Mutating a nanobody against a TerB family protein

The target was a TerB family tellurite resistance protein from Spirosoma, possibly a single domain of it: MDANKVGSKPAPLTAAPADLYLGLGNVVYALAKVDGGIDPEETRLARQLLGEQPYGELALHTFFLLENCAVPVEEAYDFALRRFTTHRKFLTVPMKKRFVNILLQIAEAHNNTSARELELIQRFRHDLGRL

The starting nanobody was: DVQLVESGGGLVQPGGSLRLSCAASGRTVSTSIFGWFRQAPGKEREFVVAILPGDLTADAVSLEGRFTISRDNAKNTVYLQINSLRPEDTAVYYCASRDATKDVKFSRPENYAYWGQGTLVTVSS

Predicted starting complex, target first:
Amino acid sequence: MDANKVGSKPAPLTAAPADLYLGLGNVVYALAKVDGGIDPEETRLARQLLGEQPYGELALHTFFLLENCAVPVEEAYDFALRRFTTHRKFLTVPMKKRFVNILLQIAEAHNNTSARELELIQRFRHDLGRL
Amino acid sequence: DVQLVESGGGLVQPGGSLRLSCAASGRTVSTSIFGWFRQAPGKEREFVVAILPGDLTADAVSLEGRFTISRDNAKNTVYLQINSLRPEDTAVYYCASRDATKDVKFSRPENYAYWGQGTLVTVSS
Repeated sequence: MDANKVGSKPAPLTAAPADLYLGLGNVVYALAKVDGGIDPEETRLARQLLGEQPYGELALHTFFLLENCAVPVEEAYDFALRRFTTHRKFLTVPMKKRFVNILLQIAEAHNNTSARELELIQRFRHDLGRL
Repeated sequence: DVQLVESGGGLVQPGGSLRLSCAASGRTVSTSIFGWFRQAPGKEREFVVAILPGDLTADAVSLEGRFTISRDNAKNTVYLQINSLRPEDTAVYYCASRDATKDVKFSRPENYAYWGQGTLVTVSS
């Protein structure tokens, strides 16, 4: 895959800010937590998918920190949206689509939890679309 | 009774585009999960894209966004847009459907109850 071709703008001295991936880590955590349970498969897939992103170590570290501190779902979600809003000019349409796709792949891994996770993902897509 | 009929396959050149259609009857497109799968000769059937209720879509990461699913509720039809066609995209393409009431599983063929007969896409220079 040619990561420099799709969805990225030519970097003036900065690529997409690491803060976007801090936001991604927060919303992935919110999704994983929204059903209240601990699902090892969903957590493992979240770790894999976050690790594949630019600044994957940051996103992954943030996910673990939120999990260890049991941060409320809405707090993590709102924080993520503030990061995306602050850096909206770097948040391209292909990147928005990729972030939603990551959440859908994680939700697929979980049994018996689709309604609340799907609602959160639909909300996320809608909120991102307004940026 | 649910019936899915694919159309739009054919011979195309590398770099071209093609749109496949999946006409559904006996099932409402807007309330179900619809997926596109493909099977090349000698290979297992593989996930391409899916559309879920609420217009959420997911695609196979390996296909790098070249495949887009959409729907037309008035015609009760689901579409697959294939861009930048490559010879390795040669396959029989299948439309599939499942009920979304219990979970949102979309990427594995065994989760789908209804299948079309497939439409062949051949990419050659």

The site comprised target helices running from P94 to E108 and from A115 to R125, and the loop between them. The nanobody met it with CDR2, around positions 53 to 59, and CDR3, around 103 to 108. Numbering is sequential along each chain. Every structure, and every verdict on binding, came from computation rather than measurement. Each trial was compared with the parent sequence, the best design up to then.

The first trial combined P53H and T57I in CDR2. P53 had grazed target Q122, and T57 had brushed target K97, N101 and L104. The pair was predicted to be helpful and entered the parent sequence. H53 hydrogen-bonded to target Q122, as proline cannot, while I57 stayed peripheral. Binder D59 also gained a backbone hydrogen bond to target Q105, so the benefit may have been partly indirect.

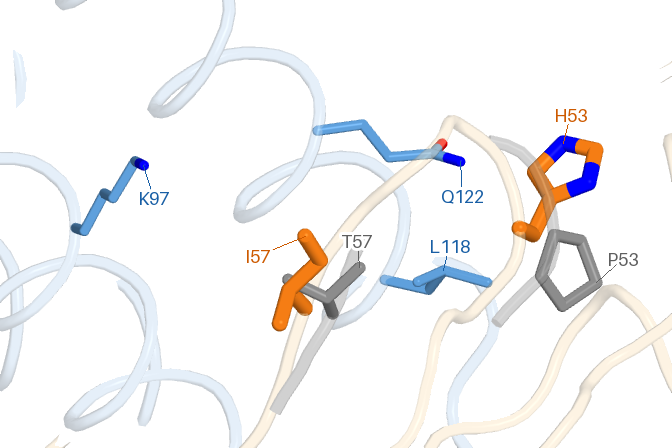
T57I and P53H, with old side chains gray, new ones orange, and target K97, L118 and Q122 blue. Each close-up shows one of several predicted models, with close polar atoms joined by dashes; the description keeps to bonds found in a majority of the models.

Next came D55T and S107Y. D55 lay lightly against target R125, while S107 hydrogen-bonded to target E108 through backbone and side chain. The predicted effect was strongly negative, with no reliable placement of the nanobody. Tyrosine may have been too bulky for serine's spot, though either mutation could have been responsible.

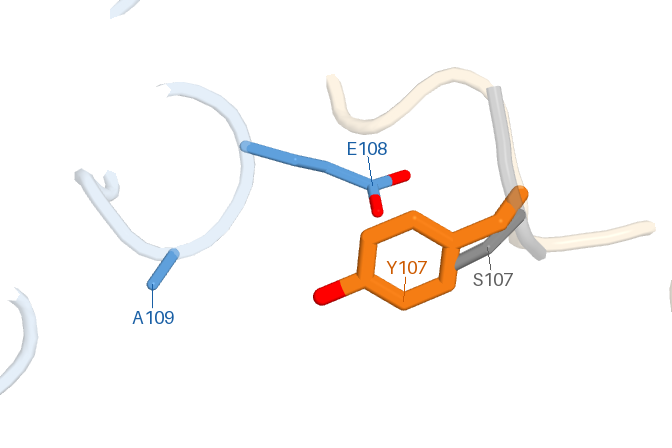
S107Y, laid onto the parent's pose, near target E108 and A109.

The third trial brought G54F, D103Y and V104L. G54 had a backbone hydrogen bond to target R125, D103 rested on target T113, and V104 on target L104, A107 and L118. This variant was expected to be a stronger binder and became the parent sequence. F54 kept the backbone bond and packed on target L118 and Q122, Y103 on target A115 and L118, and the new leucine on target E117 and L118. Burying that target leucine from both loops plausibly outweighed the loss of H53's hydrogen bond, although no mutation could be credited individually.

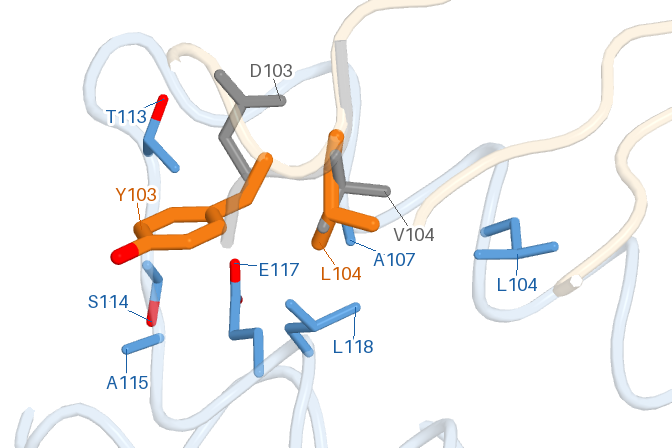
V104L and D103Y among target L104, A107, T113, A115, E117 and L118.

A58R replaced an alanine that packed on target L104. It was predicted to be severely damaging, and no convincing complex emerged. A long, charged side chain probably could not fit where a methyl group had met a leucine.

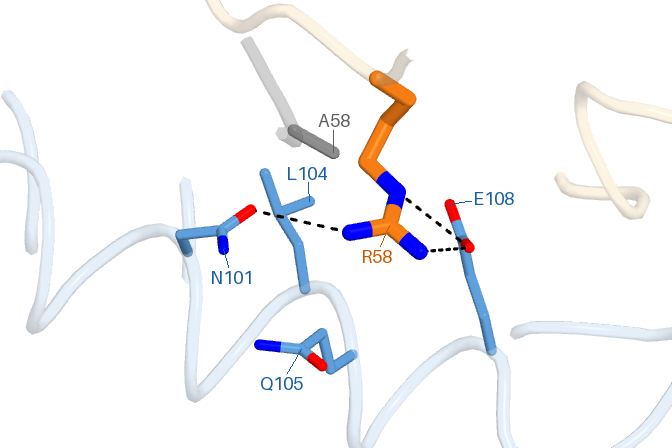
A58R near target N101, L104, Q105 and E108.

R108F changed a CDR3 arginine that only skimmed target E108. The predicted effect was negative, even though the phenylalanine packed on that glutamate. Perhaps positive charge near the acid was worth more than the added contact.

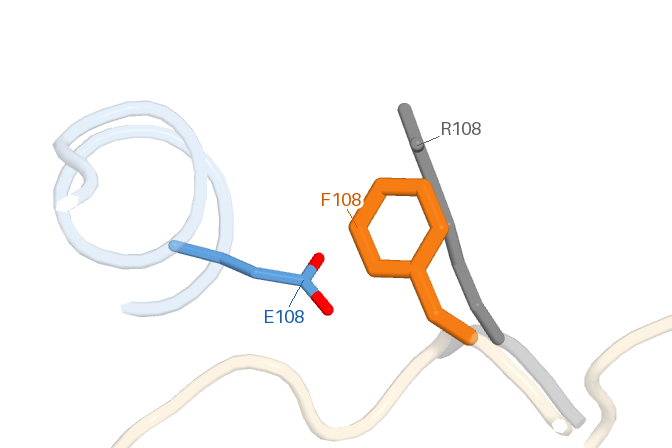
R108F beside target E108.

I57F altered a residue in faint contact with target N101 and L104. It was predicted to be very harmful, leaving the binding mode uncertain. Threonine and isoleucine had both been accommodated, so the ring may have crowded the interface or distorted CDR2.

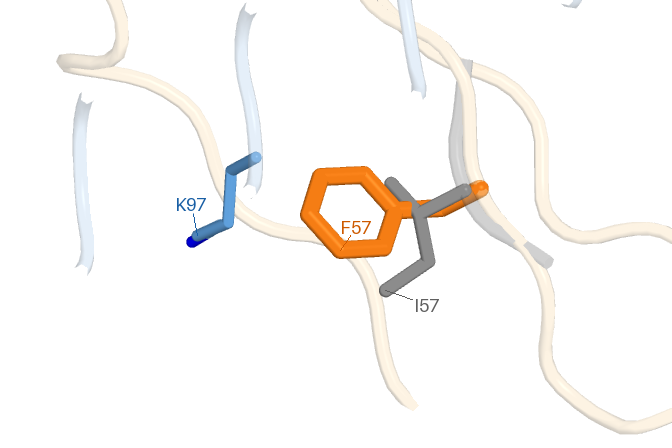
I57F, laid onto the parent's pose, near target K97.

The following trial joined L56F, D59E and S107T. L56 lay against target L104, I121 and R125, D59 hydrogen-bonded to target N101 and Q105, and S107 held target E108. A much weaker binder was expected, and no dependable pose was found. Each mutation kept the chemistry but added bulk, which suggested a tight fit somewhere among them.

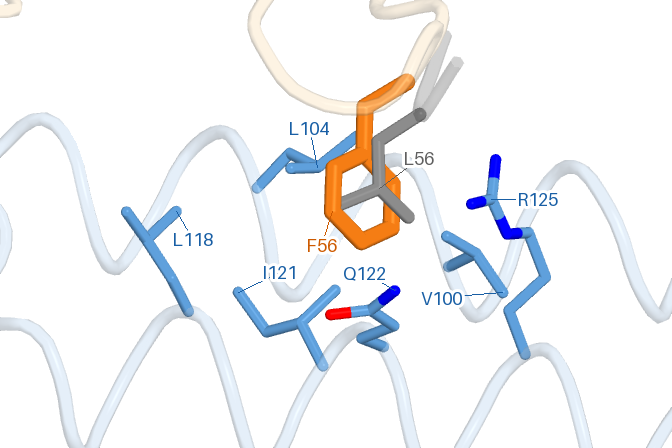
L56F among target V100, L104, L118, I121, Q122 and R125.

F54V, Y103F and S107R were then tried together. The aromatic residues both covered target L118, and the serine bonded to target E108. The combination was predicted to be highly deleterious and gave no trustworthy complex. Valine offered less hydrophobic cover, and arginine might have been oversized despite its complementary charge, but the causes could not be separated.

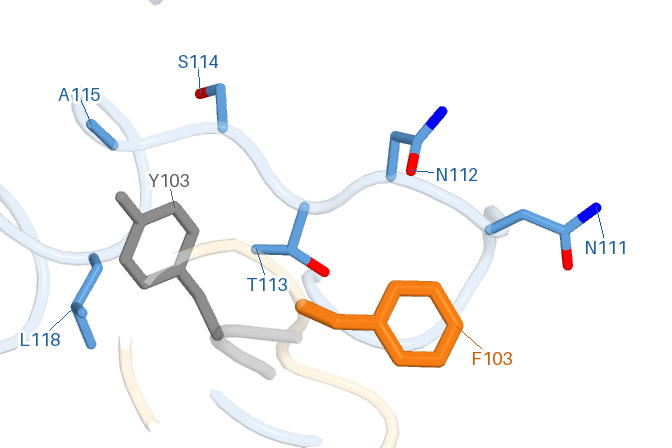
Y103F near target N111 to A115 and L118.

K105A shortened a lysine that hydrogen-bonded to the backbone of target E108 and H110. This was predicted to be harmful. Alanine made only glancing contact with target E108, presumably lacking the reach and the amino group to engage backbone carbonyls at the helix end.

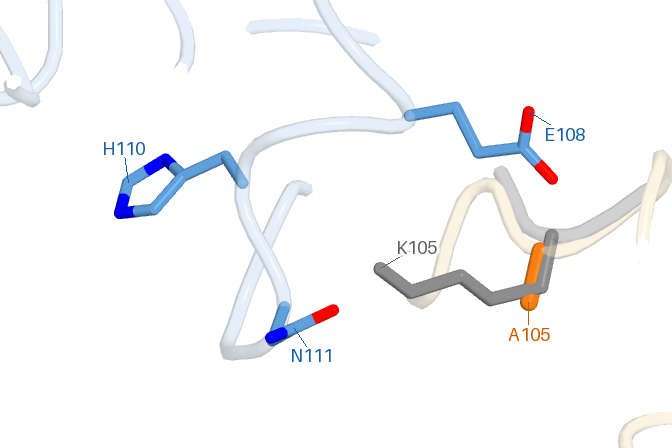
K105A near target E108, H110 and N111.

D55Y was paired with L104M. D55 had a backbone hydrogen bond to target R125, and binder L104 packed on target E117 and L118. The predicted effect was sharply negative, and the nanobody could not be placed with confidence. Losing an acid near the arginine, or trading leucine for flexible methionine, might each have contributed.

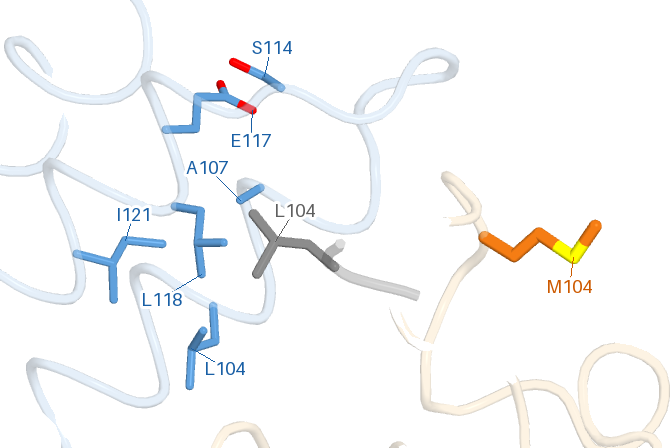
L104M, laid onto the parent's pose, among target L104, A107, E117, L118 and I121.

Another trial combined D55R, A58S and S107Y, at residues touching target R125, L104 and E108 respectively. It was expected to be a far weaker binder, with no credible pose. Arginine near arginine, a hydroxyl against leucine and a ring in place of serine were all plausible liabilities.

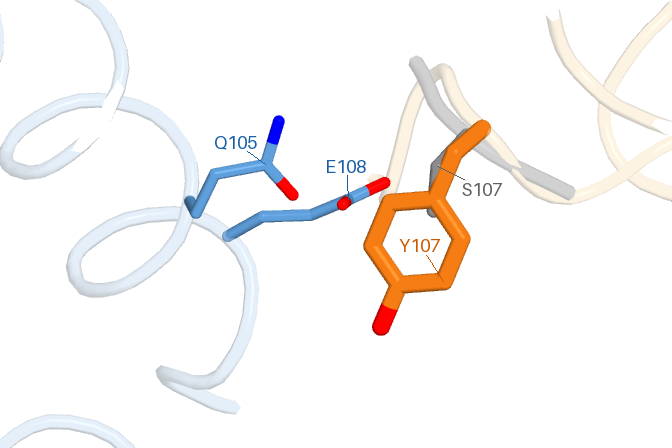
S107Y, laid onto the parent's pose, near target Q105 and E108.

S107T, now alone, added a methyl group to the serine bonded to target E108. It was predicted to be strongly deleterious. Threonine kept the hydrogen bonding and added packing, but binder L104 left target L118, and K105 and D59 lost hydrogen bonds to target E108 and Q105 respectively. The methyl may have nudged the nanobody out of position.

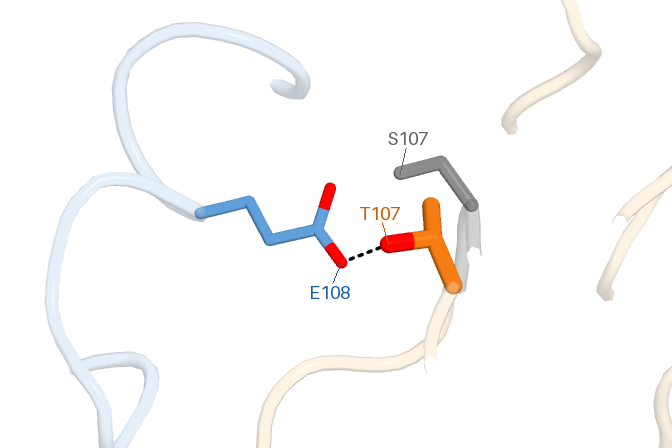
S107T beside target E108.

F106E came with S107A. F106 packed on target L104, Q105 and E108, and both residues hydrogen-bonded to that glutamate. The pair was predicted to be very damaging, and no well-defined complex formed in the model. It removed a ring and a hydroxyl while putting one acid near another, which probably undermined CDR3's hold.

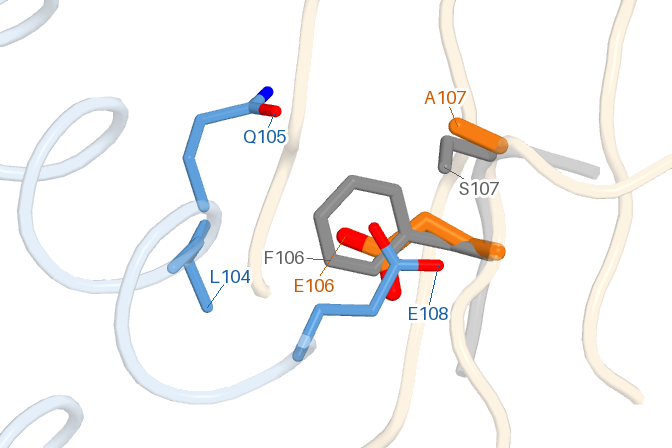
F106E and S107A, laid onto the parent's pose, near target L104, Q105 and E108.

D59Y, Y103L and S107D followed. D59 bonded to target N101 and Q105, Y103 covered target A115 and L118, and S107 engaged target E108. The predicted effect was heavily negative. Y59 kept its backbone bonds and packed on target N101, and L103 contacted target T113 and L118. D107, however, had no lasting contact, so repulsion from target E108 was a likely contributor.

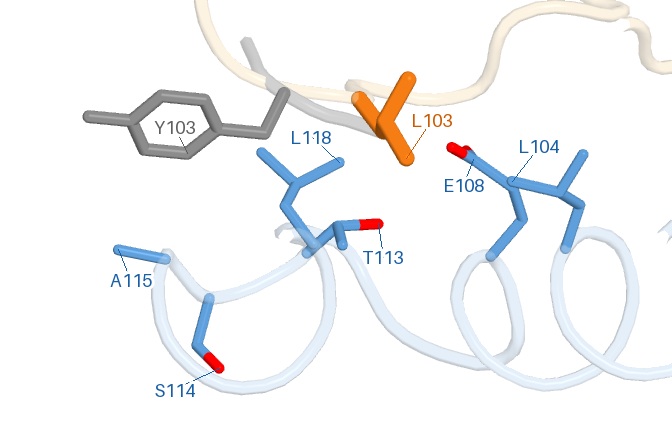
Y103L near target L104, E108, T113, A115 and L118.

D55Y was then tested by itself, at the residue whose backbone bonded to target R125. It was predicted to be very harmful, with no reliable pose, and so could have accounted for the earlier result with L104M. A backbone contact did not explain this sensitivity. Aspartate may have shaped the loop or complemented the arginine's charge.

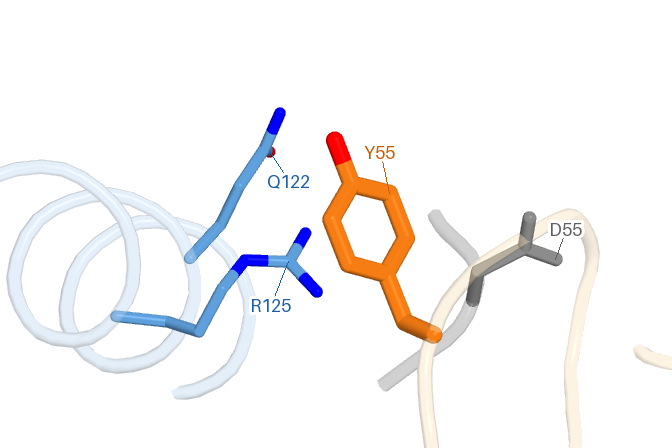
D55Y, laid onto the parent's pose, near target Q122 and R125.

D59F replaced the aspartate whose side chain bonded to target N101 and whose backbone bonded to target N101 and Q105. It was predicted to be advantageous and joined the parent sequence. The backbone bonds survived, the ring packed on target K97 and N101, and binder framework residue E64 formed a salt bridge with target R98. That bridge had also appeared in the D59Y variant, suggesting that an aromatic residue here favored it.

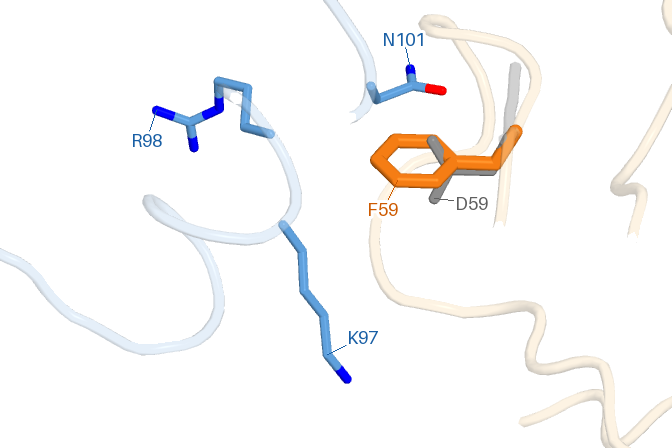
D59F near target K97, R98 and N101.

F106S and S107G changed the phenylalanine lying on target L104, Q105 and E108 and the serine bonded to that glutamate. A much weaker binder was expected. S106 hydrogen-bonded to target E108, but the ring's packing was gone, G107 made no stable contact, and binder A58 left target L104. A new hydrogen bond apparently could not repay those losses.

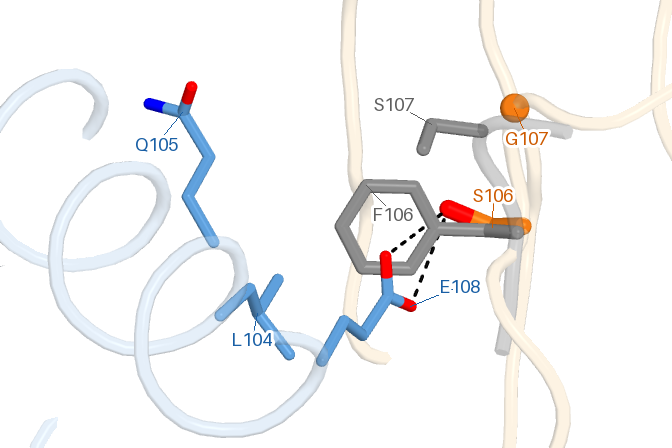
F106S and S107G near target L104, Q105 and E108.

The best design overall carried P53H, G54F, T57I, D59F, D103Y and V104L. Its interface was modelled with confidence, and it was expected to be a far stronger binder than the starting nanobody: DVQLVESGGGLVQPGGSLRLSCAASGRTVSTSIFGWFRQAPGKEREFVVAILHFDLIAFAVSLEGRFTISRDNAKNTVYLQINSLRPEDTAVYYCASRDATKYLKFSRPENYAYWGQGTLVTVSS

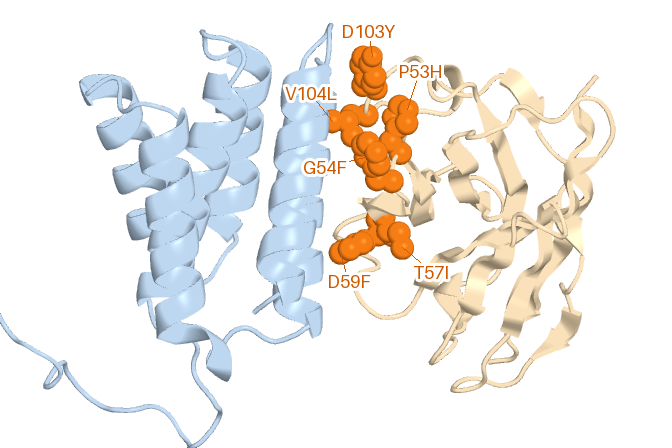
The final complex, with the target pale blue, the binder pale orange and mutated side chains as orange spheres.

For this target, the predictions favored hydrophobic cover over its exposed leucines. Binder H53, F54, Y103 and L104 surrounded target L118, while binder L56, A58 and F106 met target L104. An aromatic residue at binder position 59 suited target K97 and N101, with binder E64 pairing with target R98.

The predictions also favored keeping the polar contacts: backbone bonds from CDR2 to target N101, Q105 and R125, binder K105 reaching the target backbone at E108 and H110, and binder S107 holding target E108. Every variant that replaced this serine was predicted to be much weaker, though only threonine was tested alone. On the binder, the predictions argued against a ring at 55, 57 or 108, arginine at 58, shortening K105 and, less certainly, losing the ring at 106 or placing acids next to target E108.